Fitting an antibody to a PLAT domain-containing protein

A glutamate sits among the strands of our target, a PLAT domain-containing protein, putting a negative charge on the same binding surface as a pair of greasy leucines. An antibody Fv has to accommodate both kinds of chemistry, along with a polar loop and an acidic stretch of helix. All the structures and changes in binding described here come from computation, not experiment.

Target sequence: MKIEFIKNIQFTKLVKADGQLREFNFRKISGSKEGLFSVDVSDDRGNRKMFKMAKSENSWKIVGEEPLPDWIYKNESIFNELIEEELKING

Starting Fv: VH: QVQLVQSGAEVKKPGASVKVSCKASGYTFTGSMMHWVRQAPGQGLEWMGRINPYNGDTKYAPRLQDRVTMTRDTSTSTVYMELSSLRSEDTAVYYCARMFFDNKDYWGQGTTVTVSS VL: DVVMTQSPLSLPVTLGQPASISCKSSQSLKNLQGLTLLNWFQQRPGQSPRRLIYEASNRDSGVPDRFSGSGSGTDFTLKISRVEAEDVGVYYCMQILQPPYTFGQGTRLEIK

The predicted pose of the binder on its target:
């Protein structure tokens, strides 16, 4: 008999993006095996930008067709590294 | 201009709870984390946790996580910190703060909570 | 937890003279972008804390240029080039690399 603990993985990291230190909030989507994070961040006007990241070809990539500001796309590799670091600690 | 205005001083007995409010104005309330920091008399600063006012997600200091609850009301731009099972060691000034951005930080005026038998 | 250690804890200074406050962290505060996530705060008597320095060396808006921060990795310094009467208070370093975010013990600056 296997006892499984479900980890609620959520974390906030400060990333300088478009000249400003911004709070990126990561949350693993419940029910996904290893496979999906929701991320939110505010722009300069306080508008919420929300996007998802999925693991593809051994790295985490932004998914979806919604346009996002360039400063989110430019930091995709940082978000991948942050997720991978958090999963090593908690995962 | 950004303001963080906190509720007034509280006197509590051990074992009770206290709920401190922090009303924000002058910026987009849901666009910044709200942090809580406390300071016991004559002592240094202790980070208690923070809330994301957009979605209500919280992160608490491990020492306090069993006793602290943070909530928000977006219709009033107000964040709340509730600390339960109060002890005399919880006597402190409690601050809300918005503090990790490149430009200026903002702190509430502080709320004194006194826990005495 | 990242432990932040300040020295000295008490710092009497003659008006017009320089002051220097040390802060050491139990681990590097450098993030993946190479930024040093260390802030300095001032708390004047009877007031809320106020941030002076962010990212180890950047002054906040409205902070006099007699305040400067330096250091990287685990070893940081706040300097006041000429202490003025209004500088009396307690100074804290704070790491913001990872929760729980932690402060140093504070350095009480007084005019002697």
């Amino acid at each position: 008999m296997k006892i499984e603990f479900i980890k609620n993985i959520q974390f906030t990291k400060l990333v300088k993006a478009d000249g400003q230190l911004r709070e990126f909030n990561f949350r693993k989507i419940s029910g996904s095996k290893e496979g999906l994070f929701s991320v939110d961040v505010s722009d300069d006007r306080g508008n919420r930008k929300m996007f998802k990241m999925a693991k593809s070809e051994n790295s985490w990539k932004i998914v979806g067709e919604e346009p996002l500001p360039d400063w989110i796309y430019k930091n995709e590799s940082i978000f991948n590294e942050l997720i991978e670091e958090e999963l090593k600690i908690n995962g | 201009q950004v303001q963080l205005v906190q509720s007034g001083a509280e006197v509590k007995k051990p074992g009770a709870s206290v709920k401190v409010s922090c009303k924000a104005s002058g910026y987009t309330f849901t666009g910044s984390m709200m942090h809580w920091v406390r300071q016991a008399p004559g002592q240094g600063l202790e980070w208690m946790g923070r809330i994301n006012p957009y979605n209500g997600d919280t992160k608490y200091a491990p020492r306090l996580q069993d006793r602290v609850t943070m909530t928000r009301d977006t219709s009033t731009s107000t964040v709340y910190m509730e600390l339960s099972s109060l002890r005399s060691e919880d006597t402190a000034v409690y601050y809300c703060a918005r503090m990790f951005f490149d430009n200026k930080d903002y702190w509430g005026q502080g709320t004194t909570v006194t826990v005495s038998s | 937890d990242v432990v932040m250690t300040q020295s000295p804890l008490s710092l009497p200074v003659t008006l017009g003279q320089p002051a220097s406050i040390s802060c050491k962290s139990s681990q590097s505060l450098k993030n993946l972008q190479g930024l040093t996530l260390l802030n300095w705060f001032q708390q004047r008597p009877g007031q809320s804390p106020r941030r002076l320095i962010y990212e180890a060396s950047n002054r906040d808006s409205g902070v006099p240029d007699r305040f400067s921060g330096s250091g990287s990795g685990t070893d940081f310094t706040l300097k006041i080039s000429r202490v003025e009467a209004e500088d009396v208070g307690v100074y804290y370093c704070m790491q913001i690399l990872q929760p729980p975010y932690t402060f140093g013990q504070g350095t009480r600056l007084e005019i002697k």

Numbering runs sequentially along each chain, without an antibody numbering scheme. Antibody residues are labelled heavy or light, and all others belong to the target.

At the start, heavy M33 lies against that glutamate, E23, and hydrogen-bonds to it through its own backbone. Heavy F100 and light I96 cover L14, light L37 meets L21, and light E55 pairs with K16. Each candidate is built on the current lead, which at first is this design.

The first candidate swaps Y to F at heavy position 54 and L to R at light position 32. Predicted affinity rises relative to the starting design. Without its hydroxyl, the heavy 54 ring still rests on R48 and also reaches D40. Light R32 gives up the leucine's contact with L82 but forms salt bridges with E81 and E85, a natural match for an acidic helix. Either swap could be responsible, and both carry forward.

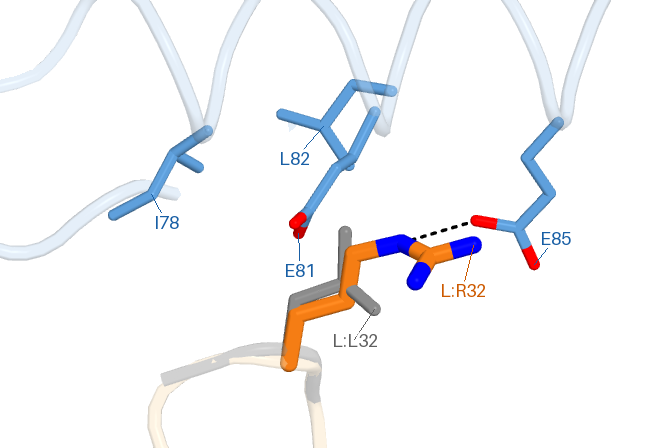
L to R at light position 32 beside I78, E81, L82 and E85, with the old side chain gray, the new one orange and target residues blue. Dashes in these pictures mark polar contacts in a single prediction; the text goes by what most predictions agree on, which may be fewer bonds.

Next come G to R at heavy position 31 and M to S at heavy position 99. Against the current lead, this pair is at a predicted disadvantage. Heavy R31 keeps the backbone hydrogen bond to S42 and touches G46, but lacks the glycine's bond to R48. Heavy S99 bonds to E23, where the methionine had no lasting contact. Perhaps the lost bonds, including one from heavy D57 to N25, outweigh these additions.

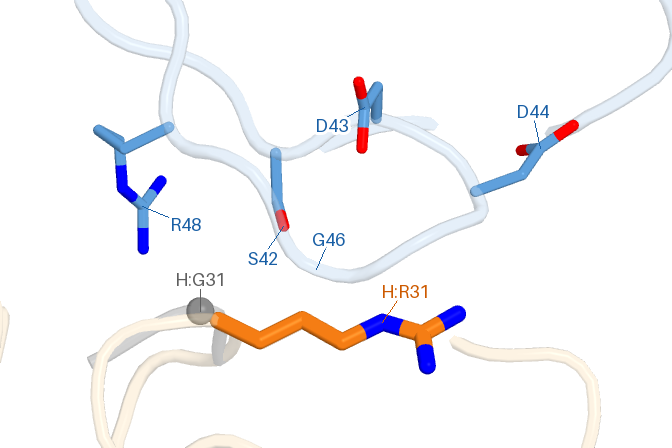
G to R at heavy position 31, near S42, G46 and R48.

With M to L at heavy position 33 and R back to L at light position 32, the antibody is expected to bind more tightly than the current lead. Heavy L33 stays against T12 and E23, lets go of N25, and makes the backbone bond to E23 that the lead lacks. Light L32 trades its salt bridges for packing along E81, L82 and E85. The shorter side chain at heavy 33 may seat better on the strands, though its effect is not isolated. This becomes the current lead.

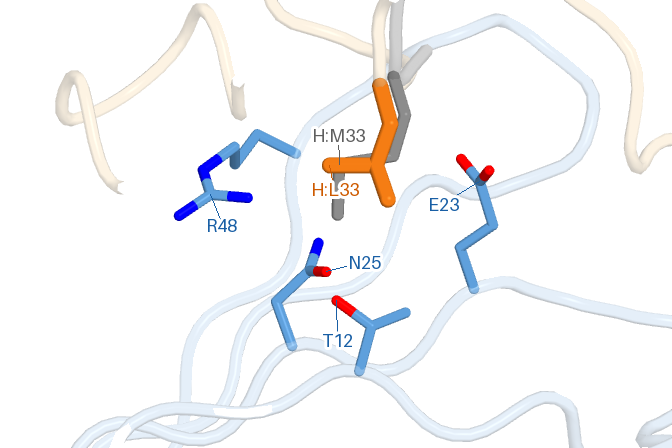
M to L at heavy position 33, with T12, E23 and N25.

Another candidate combines G to R at heavy position 31 with F to D at heavy position 101. Computed affinity goes up. Heavy R31 retains the backbone bond to S42, adds a hydrogen bond to the backbone of D44 and leans on G46. Heavy D101 replaces a ring that only grazed E23 with a negative charge close to it, which ought to repel and does not explain the gain. The arginine has now appeared in both a losing and a winning pair, so its partner seems to matter. Both swaps are kept.

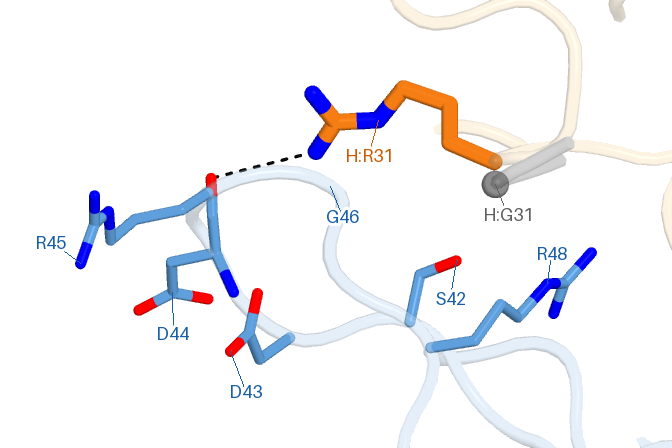
G to R at heavy position 31, alongside S42, D44 and G46.

Now take R to Y at heavy position 31 and R to S at heavy position 50. The predicted advantage goes to the current lead, by a wide margin. Heavy Y31 lies against S42 and G46 but drops the bond to D44. Heavy S50 is probably too short to reach Q10 and T12, and the arginine's hydrogen bonds to them disappear.

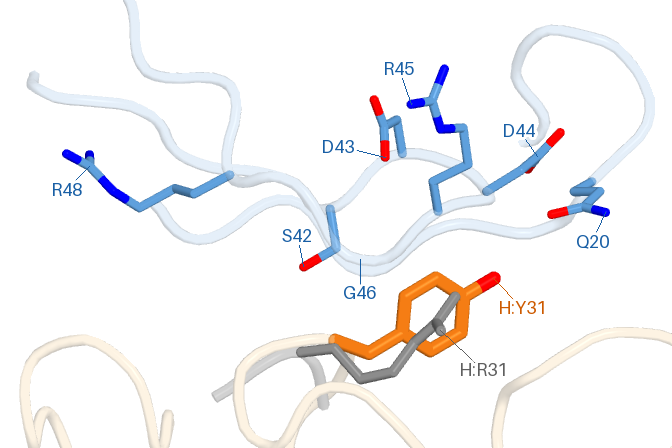
R to Y at heavy position 31, among S42, D44, G46 and R48.

Pairing T to Y at heavy position 30 with the same R to Y at heavy position 31 gives a candidate expected to bind less tightly than the current lead. Heavy Y30 merely brushes S42, losing the threonine's backbone bond to R48, and heavy Y31 again misses D44. The milder decline suggests that removing heavy R50 costs more than changing heavy T30.

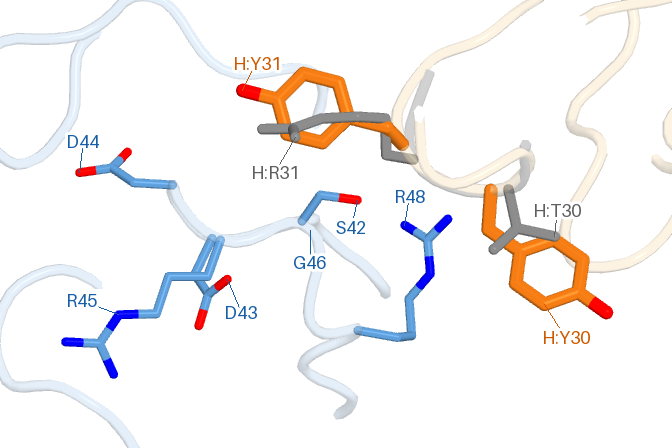
T to Y at heavy position 30 and R to Y at heavy position 31, near S42, D44 and R48.

For L to S at heavy position 33 with E to I at light position 55, predicted affinity falls steeply. Heavy S33 adds a side-chain hydrogen bond to E23 but surrenders the leucine's packing against T12 and E23. Light I55 still touches L21, yet cannot form the salt bridge to K16. The new bond seems poor compensation for the lost packing and charge pairing.

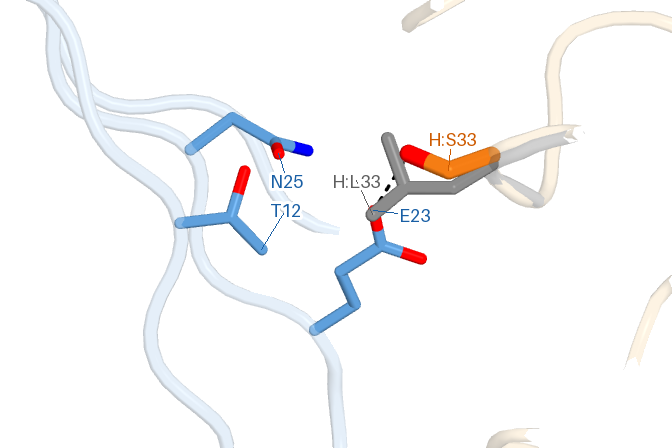
L to S at heavy position 33, beside T12, E23 and N25.

The next swaps are L to I at light position 97 and Y to F at light position 101. In modelled binding, the current lead comes out ahead. Light I97 loses a faint contact with K13, while light F101 settles on L14 where the tyrosine only skimmed T12. The antibody shifts, and heavy R31 gains a salt bridge to D44 but leaves S42 and G46. Even conservative swaps can apparently disturb the other chain's hold.

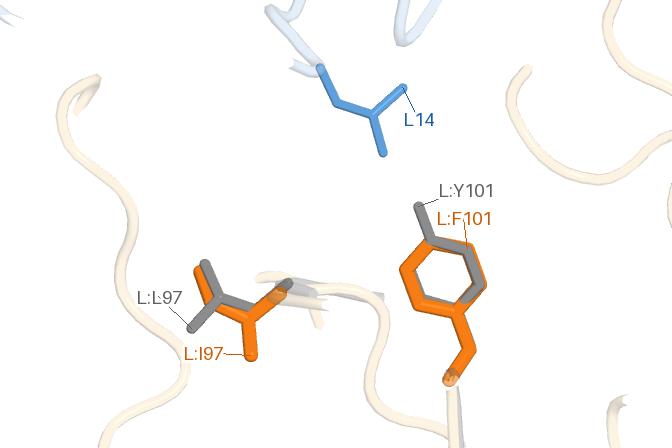
L to I at light position 97 and Y to F at light position 101, with L14 and the old binder overlaid on the new pose.

With R to G at heavy position 31 and D to F at heavy position 57, the prediction is that binding may well match the current lead. The antibody repositions, and heavy G31 bonds through its backbone to Q20, away from S42 and D44. Heavy F57 exchanges the aspartate's Q10 contact and R27 salt bridge for packing on E23 and N25. The new arrangement may offset what is lost, but the lead is unchanged.

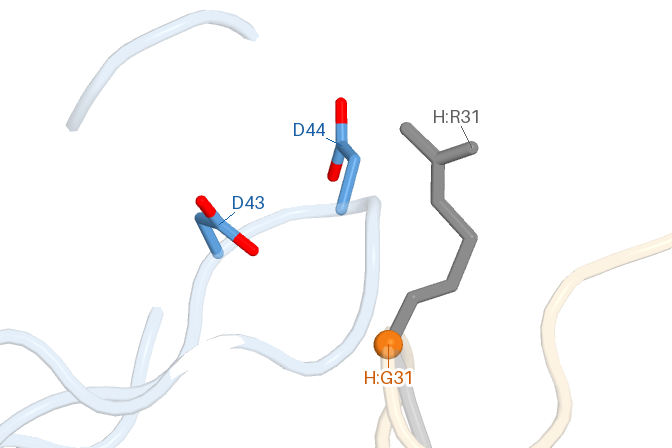
R to G at heavy position 31, near D43 and D44, with the old binder overlaid on the new pose.

When R to G at heavy position 31 comes with L to Y at heavy position 33, computed affinity drops sharply. In a shifted pose, heavy G31 makes only glancing contacts around D44 and G46. Heavy Y33 touches E23 and bonds to its backbone but loses T12. Since the glycine is tolerated with a different partner, the bulky tyrosine is a plausible suspect, though heavy F57 may have been compensating there.

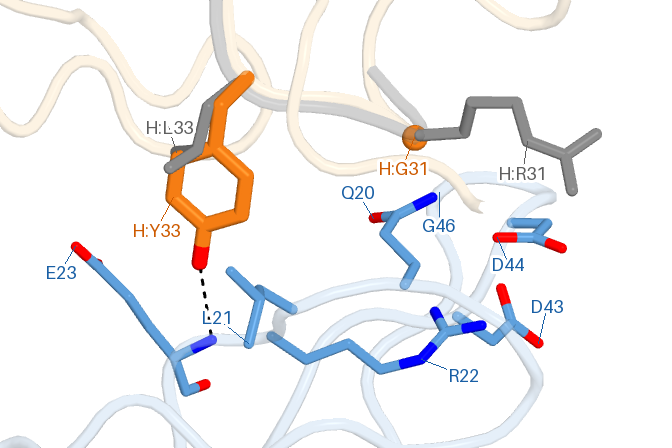
R to G at heavy position 31 and L to Y at heavy position 33, near Q20, E23 and D44, with the old binder overlaid on the new pose.

Set N to Q at heavy position 52 and F to V at heavy position 54 against the current lead, and the prediction strongly favors the lead. Heavy Q52 bonds to S42, where the asparagine sat loosely near N25, D40 and R48. Heavy V54 touches G46 in place of the ring's D40, R48 and M50, and the antibody moves. Valine is probably too small to span that patch.

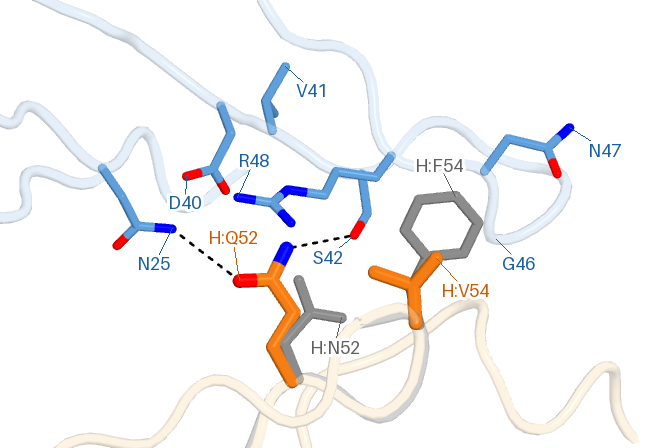
N to Q at heavy position 52 and F to V at heavy position 54, near D40, S42 and R48, with the old binder overlaid on the new pose.

A candidate carrying N to H at heavy position 52 and L to W at light position 35 is expected to bind far less tightly than the current lead. Heavy N52 had only slight contacts, and light L35 rested on K16. Both replacements are larger and might crowd the interface, but no reliable pose emerges, so contacts cannot explain the result.

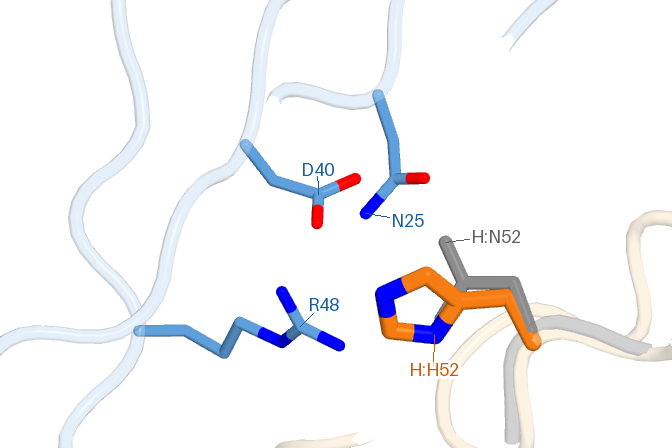
N to H at heavy position 52, near N25, D40 and R48, with the variant placed on the earlier design's pose.

For R to E at heavy position 31 with L to F at light position 32, modelled affinity falls a long way. Heavy E31 loses the bonds to S42 and D44 and sits against D44, where like charges may repel. Light F32 keeps L82 but trades E81 and E85 for V15 and I78. As the pose changes, heavy L33 also loses T12 and its backbone bond to E23.

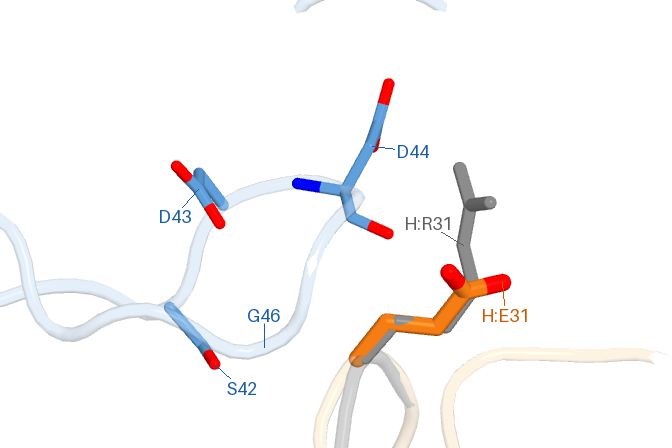
R to E at heavy position 31, near S42, D43 and D44, with the old binder overlaid on the new pose.

Next are T to N at heavy position 58 and N to L at light position 31. The current lead holds a large predicted advantage. Heavy N58 loses the threonine's backbone bond to Q10, while light L31, like the asparagine, only grazes the area around L14. The antibody shifts, breaking the heavy chain's backbone bonds to S42 and R48. Threonine's branched side chain may help hold its own backbone in place.

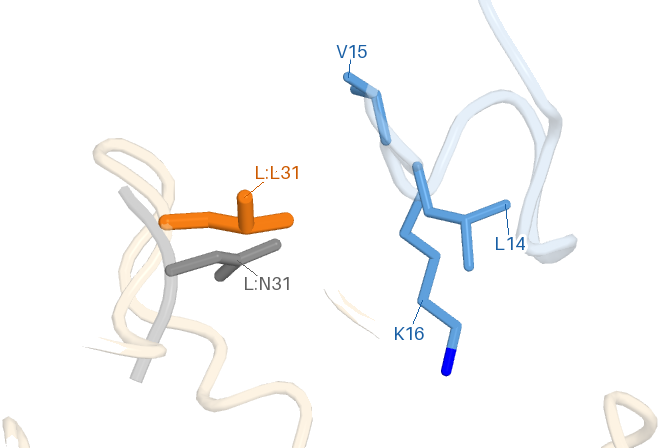
N to L at light position 31, beside L14, V15 and K16.

With L to I at heavy position 33 and T to N at heavy position 58, binding is expected to be much weaker than the current lead's. Neither new residue keeps a stable contact, so the leucine's hold on T12 and E23 goes, as does the threonine's bond to Q10. Isoleucine branches closer to the backbone and may fit poorly, but heavy N58 is shared with the previous candidate and could account for the loss.

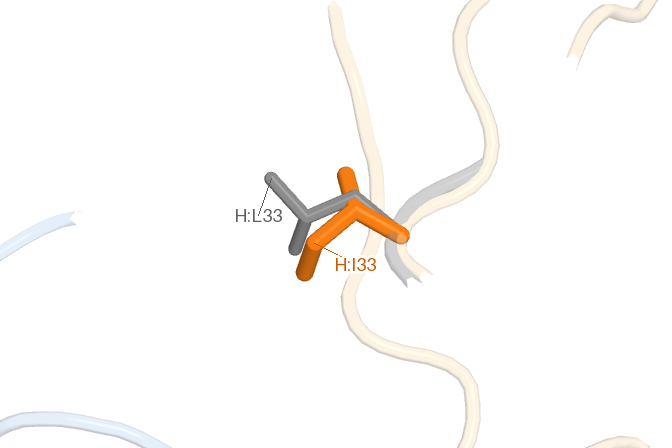
L to I at heavy position 33, with the old binder overlaid on the new pose and no target residue near enough to draw.

For L to V at heavy position 33 with L to Y at light position 37, predicted affinity plunges. Heavy L33 had covered T12 and E23, and light L37 had covered L21. Valine may be too short or tyrosine too large, but the modelled complex is too uncertain to tell.

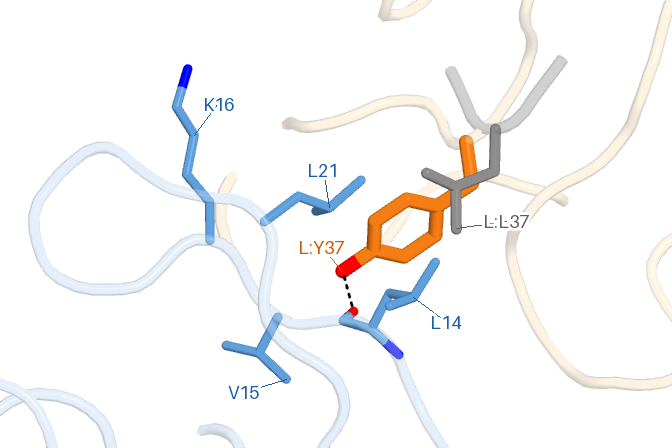
L to Y at light position 37, with L14, V15, K16 and L21.

Comparing R to I at heavy position 31 plus F to N at heavy position 54 with the current lead puts the lead far ahead in computed binding. Heavy I31 lies along D44, R45 and G46 without the arginine's hydrogen bonds. Heavy N54 keeps R48 and bonds to the backbone of G46, but leaves D40 and M50. The accompanying shift pulls heavy L33 off T12, suggesting that the new loop contacts come at the expense of the strands.

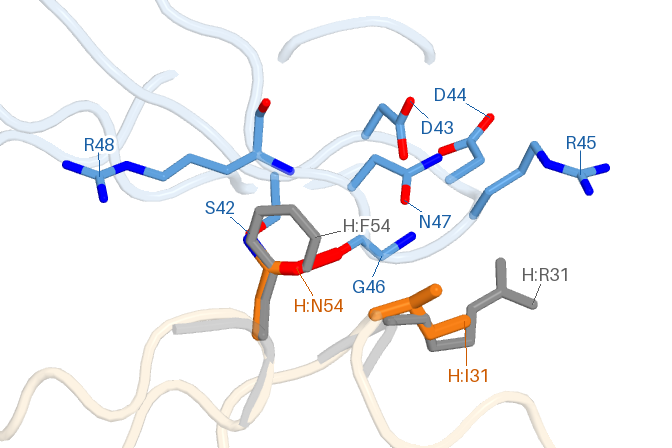
R to I at heavy position 31 and F to N at heavy position 54, near D44, G46 and R48, with the old binder overlaid on the new pose.

The best design overall is the fourth candidate, which has a confidently modelled interface and is predicted to bind far better than the start. Its net swaps are all in the heavy chain: G to R at position 31, M to L at position 33, Y to F at position 54 and F to D at position 101.

Final Fv: VH: QVQLVQSGAEVKKPGASVKVSCKASGYTFTRSLMHWVRQAPGQGLEWMGRINPFNGDTKYAPRLQDRVTMTRDTSTSTVYMELSSLRSEDTAVYYCARMFDDNKDYWGQGTTVTVSS VL: DVVMTQSPLSLPVTLGQPASISCKSSQSLKNLQGLTLLNWFQQRPGQSPRRLIYEASNRDSGVPDRFSGSGSGTDFTLKISRVEAEDVGVYYCMQILQPPYTFGQGTRLEIK

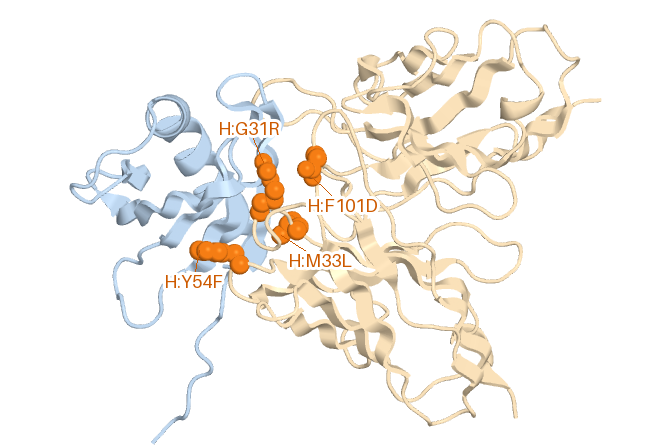
The whole final complex, with the target pale blue, the binder pale orange and side chains that differ from the start as orange spheres.

Because the swaps come in pairs, preferences at single positions are inferences. On the strands, the predictions favor well-fitted hydrophobic side chains: leucine at heavy 33 against T12 and E23, an aromatic ring at heavy 54 across D40, R48 and M50, and nonpolar cover for L14 and L21. Around these they favor polar anchors, with heavy R50 reaching Q10 and T12, heavy T58 presenting its backbone to Q10, and light E55 pairing with K16. Arginine at heavy 31 suits the loop around D44 when accompanied by heavy D101, although glycine ties when paired with heavy F57. Leucine at light 32 serves on the helix.

The predictions discourage small, beta-branched or aromatic replacements at heavy 33, larger residues at heavy 52, loss of the ring at heavy 54 and an acid at heavy 31. They also give little reason to chase a salt bridge from heavy R50 to E23, which repeatedly appears in candidates computed to bind worse. What they favor is a binder that keeps its packing on the strands and its backbone hydrogen bonds to Q10, E23, S42 and R48.